The target is an RES domain-containing protein from Sphingomonadales: MIVWRLVKAGEHALDGAGALRFGGRYCSPGHRIVHFASEAGLAVLVQQRYLAEPAETCETPFDLGWTEIAAMAERVPDGLDRADTIASVDACAGAARSLLLAVRSAVLPEADVILMNADHPAAGTVPPLTVRPFRFAQCLHRPPMLGRYS

The starting binder is a nanobody, numbered sequentially along its chain: EVQLVESGGRLVRTGGSLRLSCAASGFLARIGIMGWFRQAPGKEREVVAAIRTGIPHTWHADFVKGRFTISRDNAKNTVYLQMNSLKPEDTAVYYCAAIHDSLYPDDRFIEDYWGQGTQVTVSS

Computed backbone of the complex, before any changes:
Amino acid sequence: MIVWRLVKAGEHALDGAGALRFGGRYCSPGHRIVHFASEAGLAVLVQQRYLAEPAETCETPFDLGWTEIAAMAERVPDGLDRADTIASVDACAGAARSLLLAVRSAVLPEADVILMNADHPAAGTVPPLTVRPFRFAQCLHRPPMLGRYS
Amino acid sequence: EVQLVESGGRLVRTGGSLRLSCAASGFLARIGIMGWFRQAPGKEREVVAAIRTGIPHTWHADFVKGRFTISRDNAKNTVYLQMNSLKPEDTAVYYCAAIHDSLYPDDRFIEDYWGQGTQVTVSS
């Protein structure tokens, strides 16, 4: 499957170091979980929600990245509350049961959050991200173009 | 914008108990996780326990399970660490942290907040 991330420029690691240290939306600390989006649009939408500034004026350089993972995702059942979703992800990661979990996106239900366990035996087969530069200001301007989009 | 103030660190004997407090103030709306970290001399900072602000969910590192308990008082915006059965290896500076509930936790641009730390010393 093809999976997507919008990351700060140059930050292409898929080692789950942040989740190991801090946890994340769908995992507790102590697991090397990498969060992806099933679609590029979801990756952009999710990142926009966490910007410290309005997206149309955001000058932060990002990279839009993708990789193709030769695996199927185990689906976390729909309708779990977040605490039960976190428990399911933590249990899967602790047991090294699946490389990938799919959690239905609450903000874009046609898409999924794809969770990768970087400690799973198959994680070494995941290619590095293929990336391109991305800036919110370049995709959120209105016609006619605002001068700050150049 | 978010301020965290730790208190309660002191010298205690092996086997003793201590309760740390972290009072949070400022704009807390985007904070999804609060937690306790510790740093012993010459070692890296490590997570001890975490609690979510929006759901009833706690987590504890294996090296403190059964001995330490994280909790919070929502009315006071205060997070606690109850520390029981203290050992000399628990000696460290303990830091409170408040972290965004981010989908991309390995993303370095998301701002986290830290207290100044409180010293816990466990004598043999």

All structures and binding effects here are computed predictions, not measurements.

## Candidate 1: R52H, H100R, L103F

The binder's R52, in CDR2, hydrogen-bonds to the backbone of target G24 and C27 and touches I86. In CDR3, H100 has no steady partner, while L103 lies against target Y26, H35, V46 and V113. Together, the swaps tighten the predicted hold and are carried forward.

H52 keeps the arginine's contacts, R100 reaches target A52 and the Y50 backbone, and F103 trades target Y26 for Y50, losing a backbone hydrogen bond to H35. A larger ring may fill this mostly hydrophobic patch better, but no single swap can take the credit.

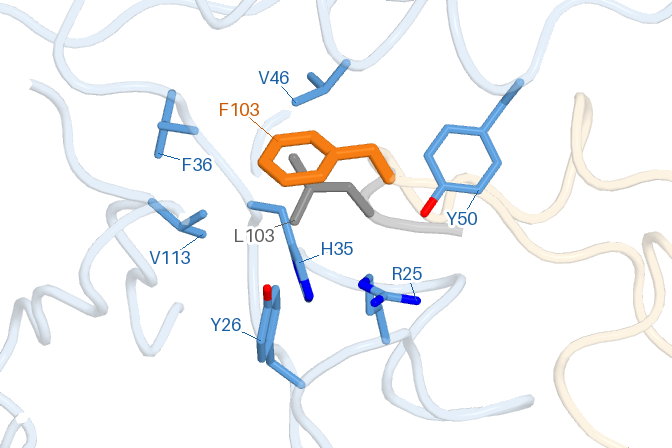
L103F near target H35, V46, Y50 and V113, with the old side chain gray, the new one orange and target residues blue. Dashes in these pictures mark polar contacts in a single prediction; the discussion ignores those that don't recur across predictions.

## Candidate 2: I55L

In CDR2, I55 rests against target R82 and A83. Compared with the best design so far, I55L is predicted to be strongly affinity-reducing.

L55 keeps only R82, and the binder's H52 loses its contacts too. Moving the side chain's branch point may unsettle the whole loop.

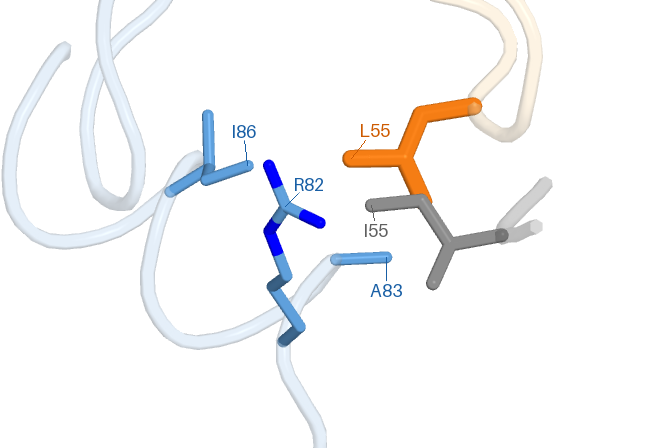
I55L beside target R82, A83 and I86.

## Candidate 3: W59Q, I99L, P105L

W59 in CDR2 covers target S28 and P29. In CDR3, I99 touches target F22, and P105 meets A19 and H35. The swaps seem to diminish predicted affinity sharply.

No reliable bound arrangement emerges, so there are no new contacts to explain the drop.

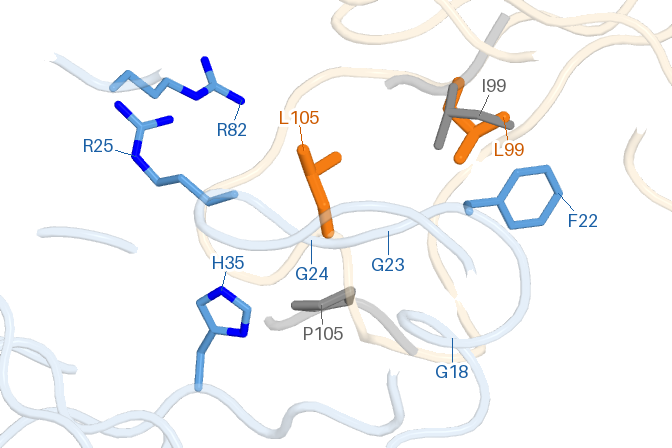
P105L and I99L with target G18, F22 and H35.

## Candidate 4: G54D, I55V

G54 in CDR2 makes no lasting contact, while I55 leans on target R82 and A83. This pair leaves the modelled grip tighter, and both swaps stay.

D54 forms a salt bridge with target R82, V55 retains the isoleucine's partners, and neighboring P56 reaches target A83. The charge pairing plausibly helps, and valine branches near the backbone just as isoleucine does, though neither swap is tested alone.

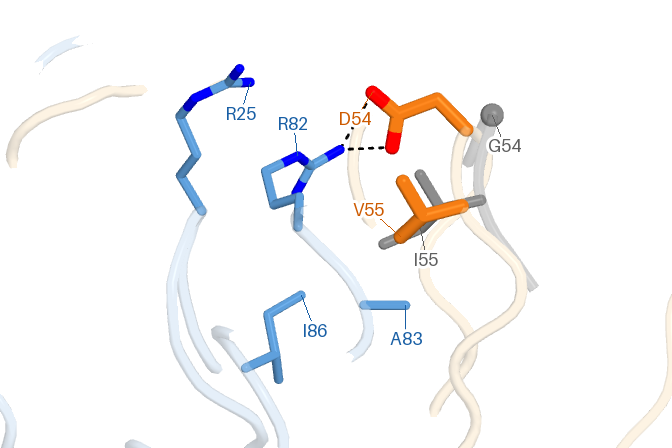
G54D and I55V near target R82 and A83.

## Candidate 5: H52Y, H57Y, Y104G

Both CDR2 histidines touch target I86, with H52 hydrogen-bonding to G24 and H57 to S28. Y104 in CDR3 nestles among target R5, L6, H35, V46 and Q47. The combination is computed to be strongly affinity-reducing.

The new tyrosines preserve the histidines' contacts, but G104 only grazes the target, and binder V55 and P56 leave target A83. Losing the Y104 ring is a likely contributor.

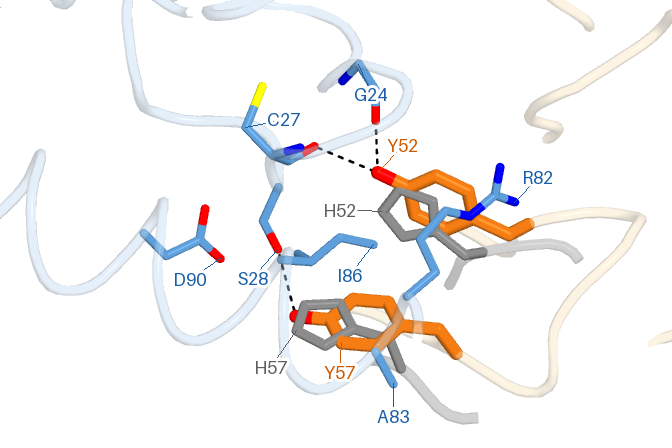
H52Y and H57Y near target G24, S28 and I86.

## Candidate 6: P105G

The binder's P105 sits against target G18, A19 and H35. Swapping it for glycine seems to leave predicted affinity intact, and the proline stays.

G105 makes only glancing contact, while binder R30 and F103 pick up contacts elsewhere. Either these compensate or the proline ring contributes little.

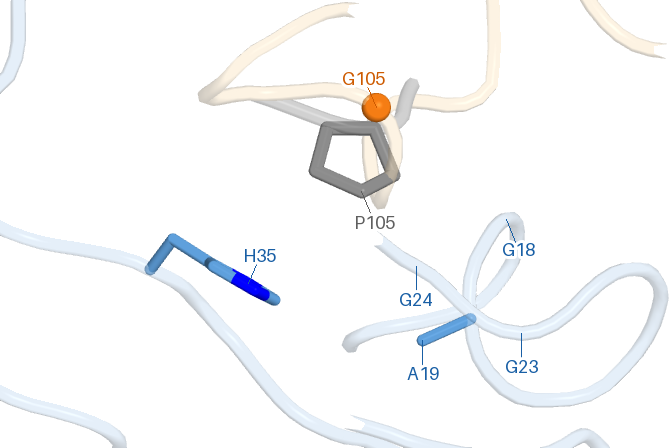
P105G beside target G18, A19 and H35.

## Candidate 7: Y104G

Besides its broad packing, binder Y104 hydrogen-bonds to the backbone of target L6 and A43. On its own, Y104G loosens the predicted hold.

Glycine merely brushes target R5 and H35, probably leaving the tyrosine's pocket unfilled. The drop is smaller than in candidate 5, suggesting that one or both CDR2 tyrosines add a cost there.

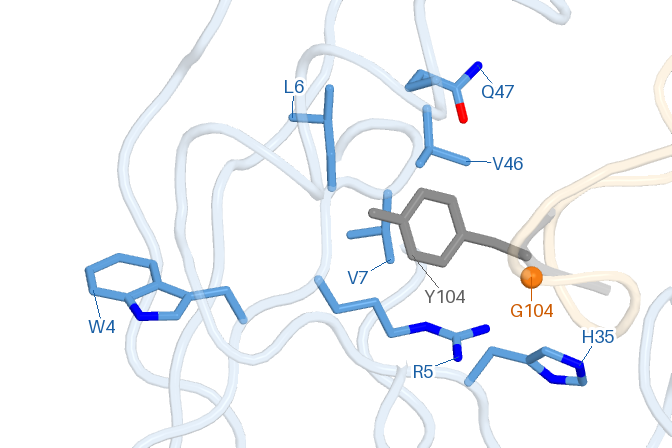
Y104G among target R5, L6, H35, V46 and Q47.

## Candidate 8: D106S, F109N

D106 and F109, both in CDR3, touch target E11, with the aspartate bringing like charges together. The pair is predicted to be roughly affinity-neutral and is not kept.

Both new residues hydrogen-bond to E11, and N109 also meets target K8. The contacts look friendlier, but these bonds may simply replace ones made with water.

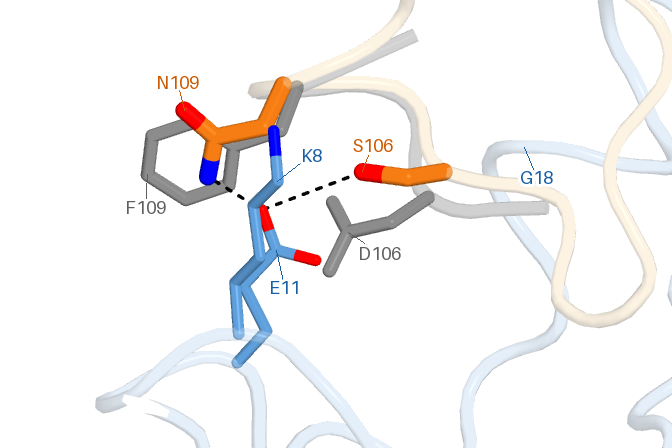
D106S and F109N near target K8 and E11.

## Candidate 9: H52Y, P105G, D107P

Binder H52 contacts target G24 and I86, P105 rests on target G18, A19 and H35, and D107 forms a salt bridge with target R21. Changing all three appears to weaken computed affinity greatly.

Y52 adds a hydrogen bond to target C27 and G105 makes one to A19, while P107 exchanges the salt bridge for packing against A17 and G18. Since P105G alone is neutral, suspicion falls on the bulkier Y52, the rigid P107 or the combination.

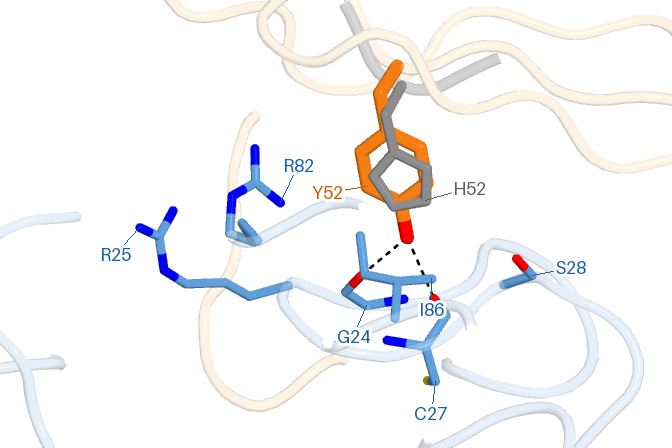
H52Y beside target G24, C27 and I86.

## Candidate 10: H57L

The binder's H57 hydrogen-bonds to target S28 and lies against A83 and I86. Leucine leaves the predicted hold far looser than in the best design so far.

L57 retains only I86, and binder H52 lets go of target G24 and I86. Leucine's side chain cannot hydrogen-bond, so CDR2 may have lost an anchor.

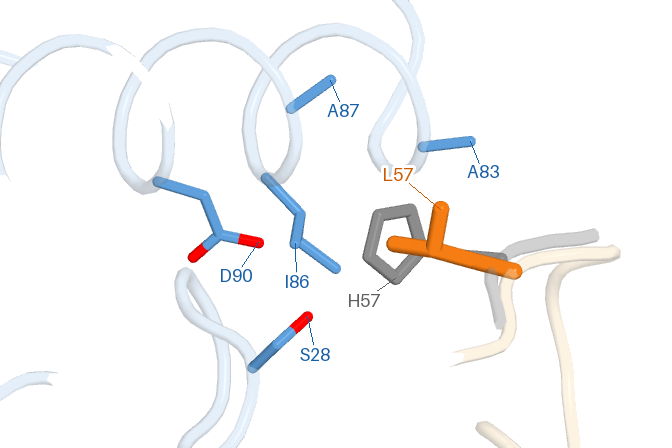
H57L near target S28, A83 and I86.

## Candidate 11: D112V

D112, late in CDR3, only skims target F22. D112V is predicted to be affinity-enhancing and joins the best design so far.

V112 settles against F22 with no other contact changes. A hydrophobic side chain probably suits this aromatic ring better than a carboxylate, which prefers water.

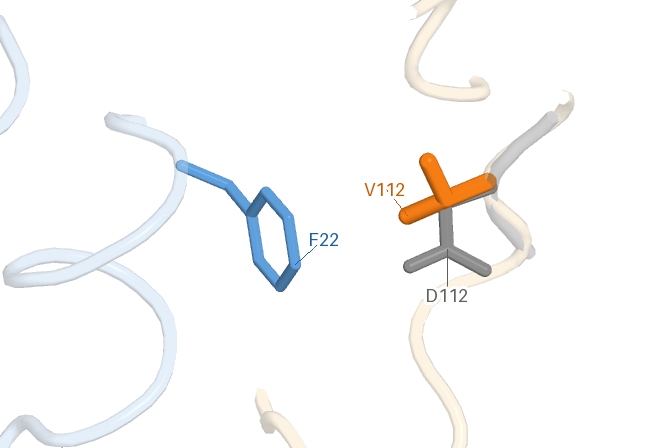
D112V beside target F22.

## Candidate 12: I99W, P105F

Binder I99 also touches target F22, while P105 meets target A19 and H35. The two aromatic swaps seem to diminish predicted affinity.

W99 stays on F22 and hydrogen-bonds to its backbone, but F105 ends up against target Y50, and binder Y104 loses its hydrogen bond to target L6. The added bulk may push CDR3 out of place.

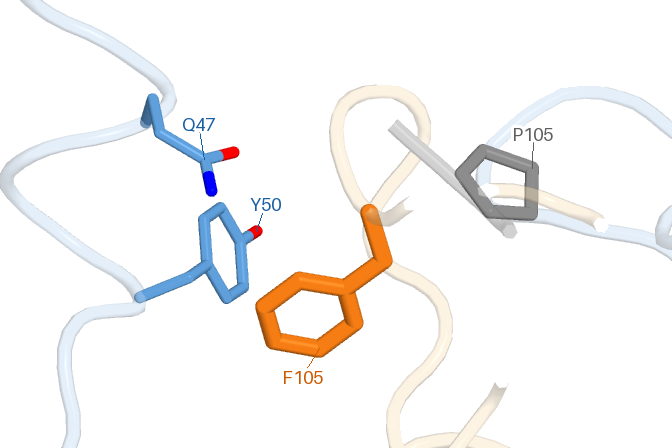
P105F near target Q47 and Y50, with the old binder overlaid on the new pose.

## Candidate 13: D107E

In the best design so far, D107 lies against target A17. Lengthening it is computed to be about affinity-neutral, so the aspartate remains.

E107 forms a salt bridge with target R21, and binder D106 gains one with target R5. The cost of shedding water may cancel their attraction.

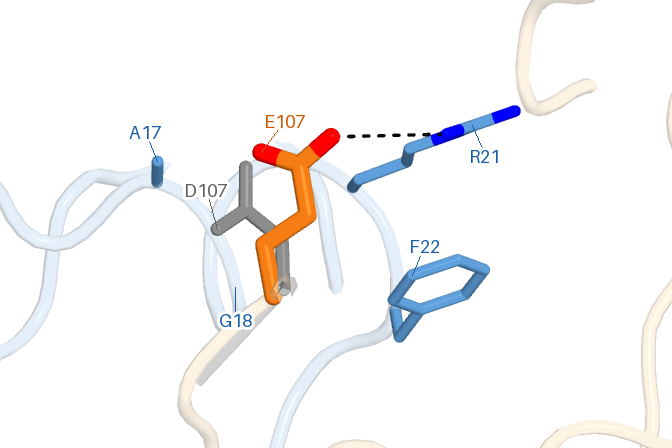
D107E near target A17 and R21.

## Candidate 14: I33L, S102T, Y104N

I33 in CDR1 covers target G23 and G24. In CDR3, S102 grazes target R25 and Y50, and Y104 fills its pocket around H35. These swaps loosen the modelled grip.

L33 and T102 make only faint contact. N104 keeps the hydrogen bond to target L6 but lacks the ring's packing, which may matter here as it seems to with Y104G.

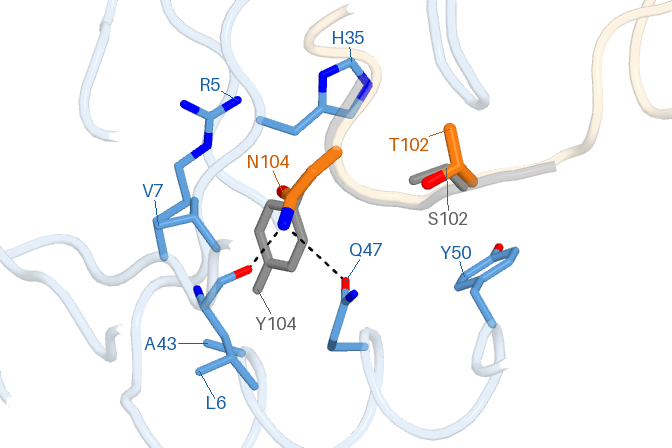
Y104N and S102T near target L6, H35 and Y50.

## Candidate 15: V55W, D106Y

Binder V55 touches target R82 and A83, while D106 sits near the like-charged target E11. The pair appears to cut predicted affinity steeply.

W55 adds target I86 and Y106 makes a backbone hydrogen bond to target G18, but binder I33 and A50 lose their packing. The large rings may shift how the nanobody sits.

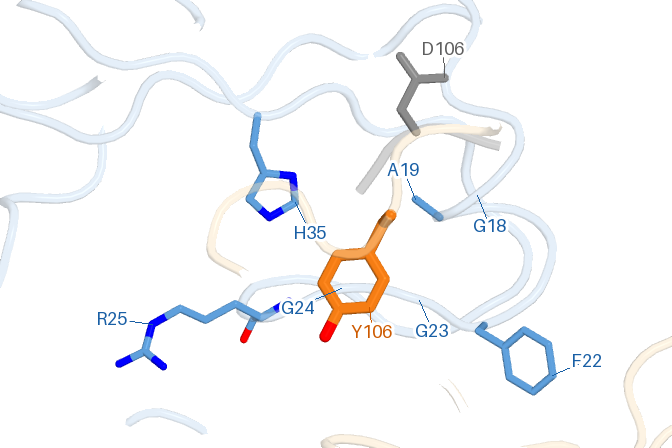
D106Y near target G18 and A19, with the old binder overlaid on the new pose.

## The best design and what the target wants

Candidate 11 ranks highest, with predicted binding far better than the start's. It carries R52H, G54D, I55V, H100R, L103F and D112V: EVQLVESGGRLVRTGGSLRLSCAASGFLARIGIMGWFRQAPGKEREVVAAIHTDVPHTWHADFVKGRFTISRDNAKNTVYLQMNSLKPEDTAVYYCAAIRDSFYPDDRFIEVYWGQGTQVTVSS

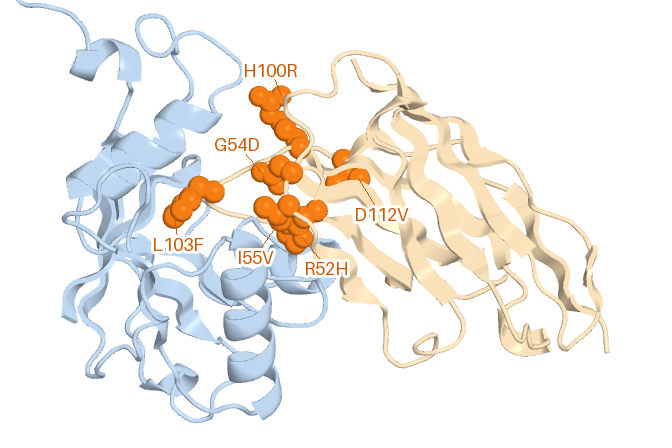
The final complex, with the target pale blue, the binder pale orange and side chains that differ from the start as orange spheres.

In CDR3, the predictions favor phenylalanine at 103 and tyrosine at 104 against target H35 and V46, with the tyrosine supplying both packing and hydrogen bonds. They also favor hydrophobic residues around target F22, where binder V112 joins F37, I99, I110 and W114.

In CDR2, the preferred arrangement has histidines at 52 and 57 hydrogen-bonding to target G24 and S28, an acid at 54 facing target R82, a compact beta-branched residue at 55, and tryptophan at 59 over target P29. Single swaps support the preferences at 55, 57, 104 and 112, while the rest rely on grouped swaps or modelled contacts.

The predictions argue against leucine at 55 or 57, removing the ring at 104, and combinations that add bulky aromatics at 52, 55, 99, 105 or 106. Extra polar contacts from 106, 107 and 109 bring no clear predicted gain.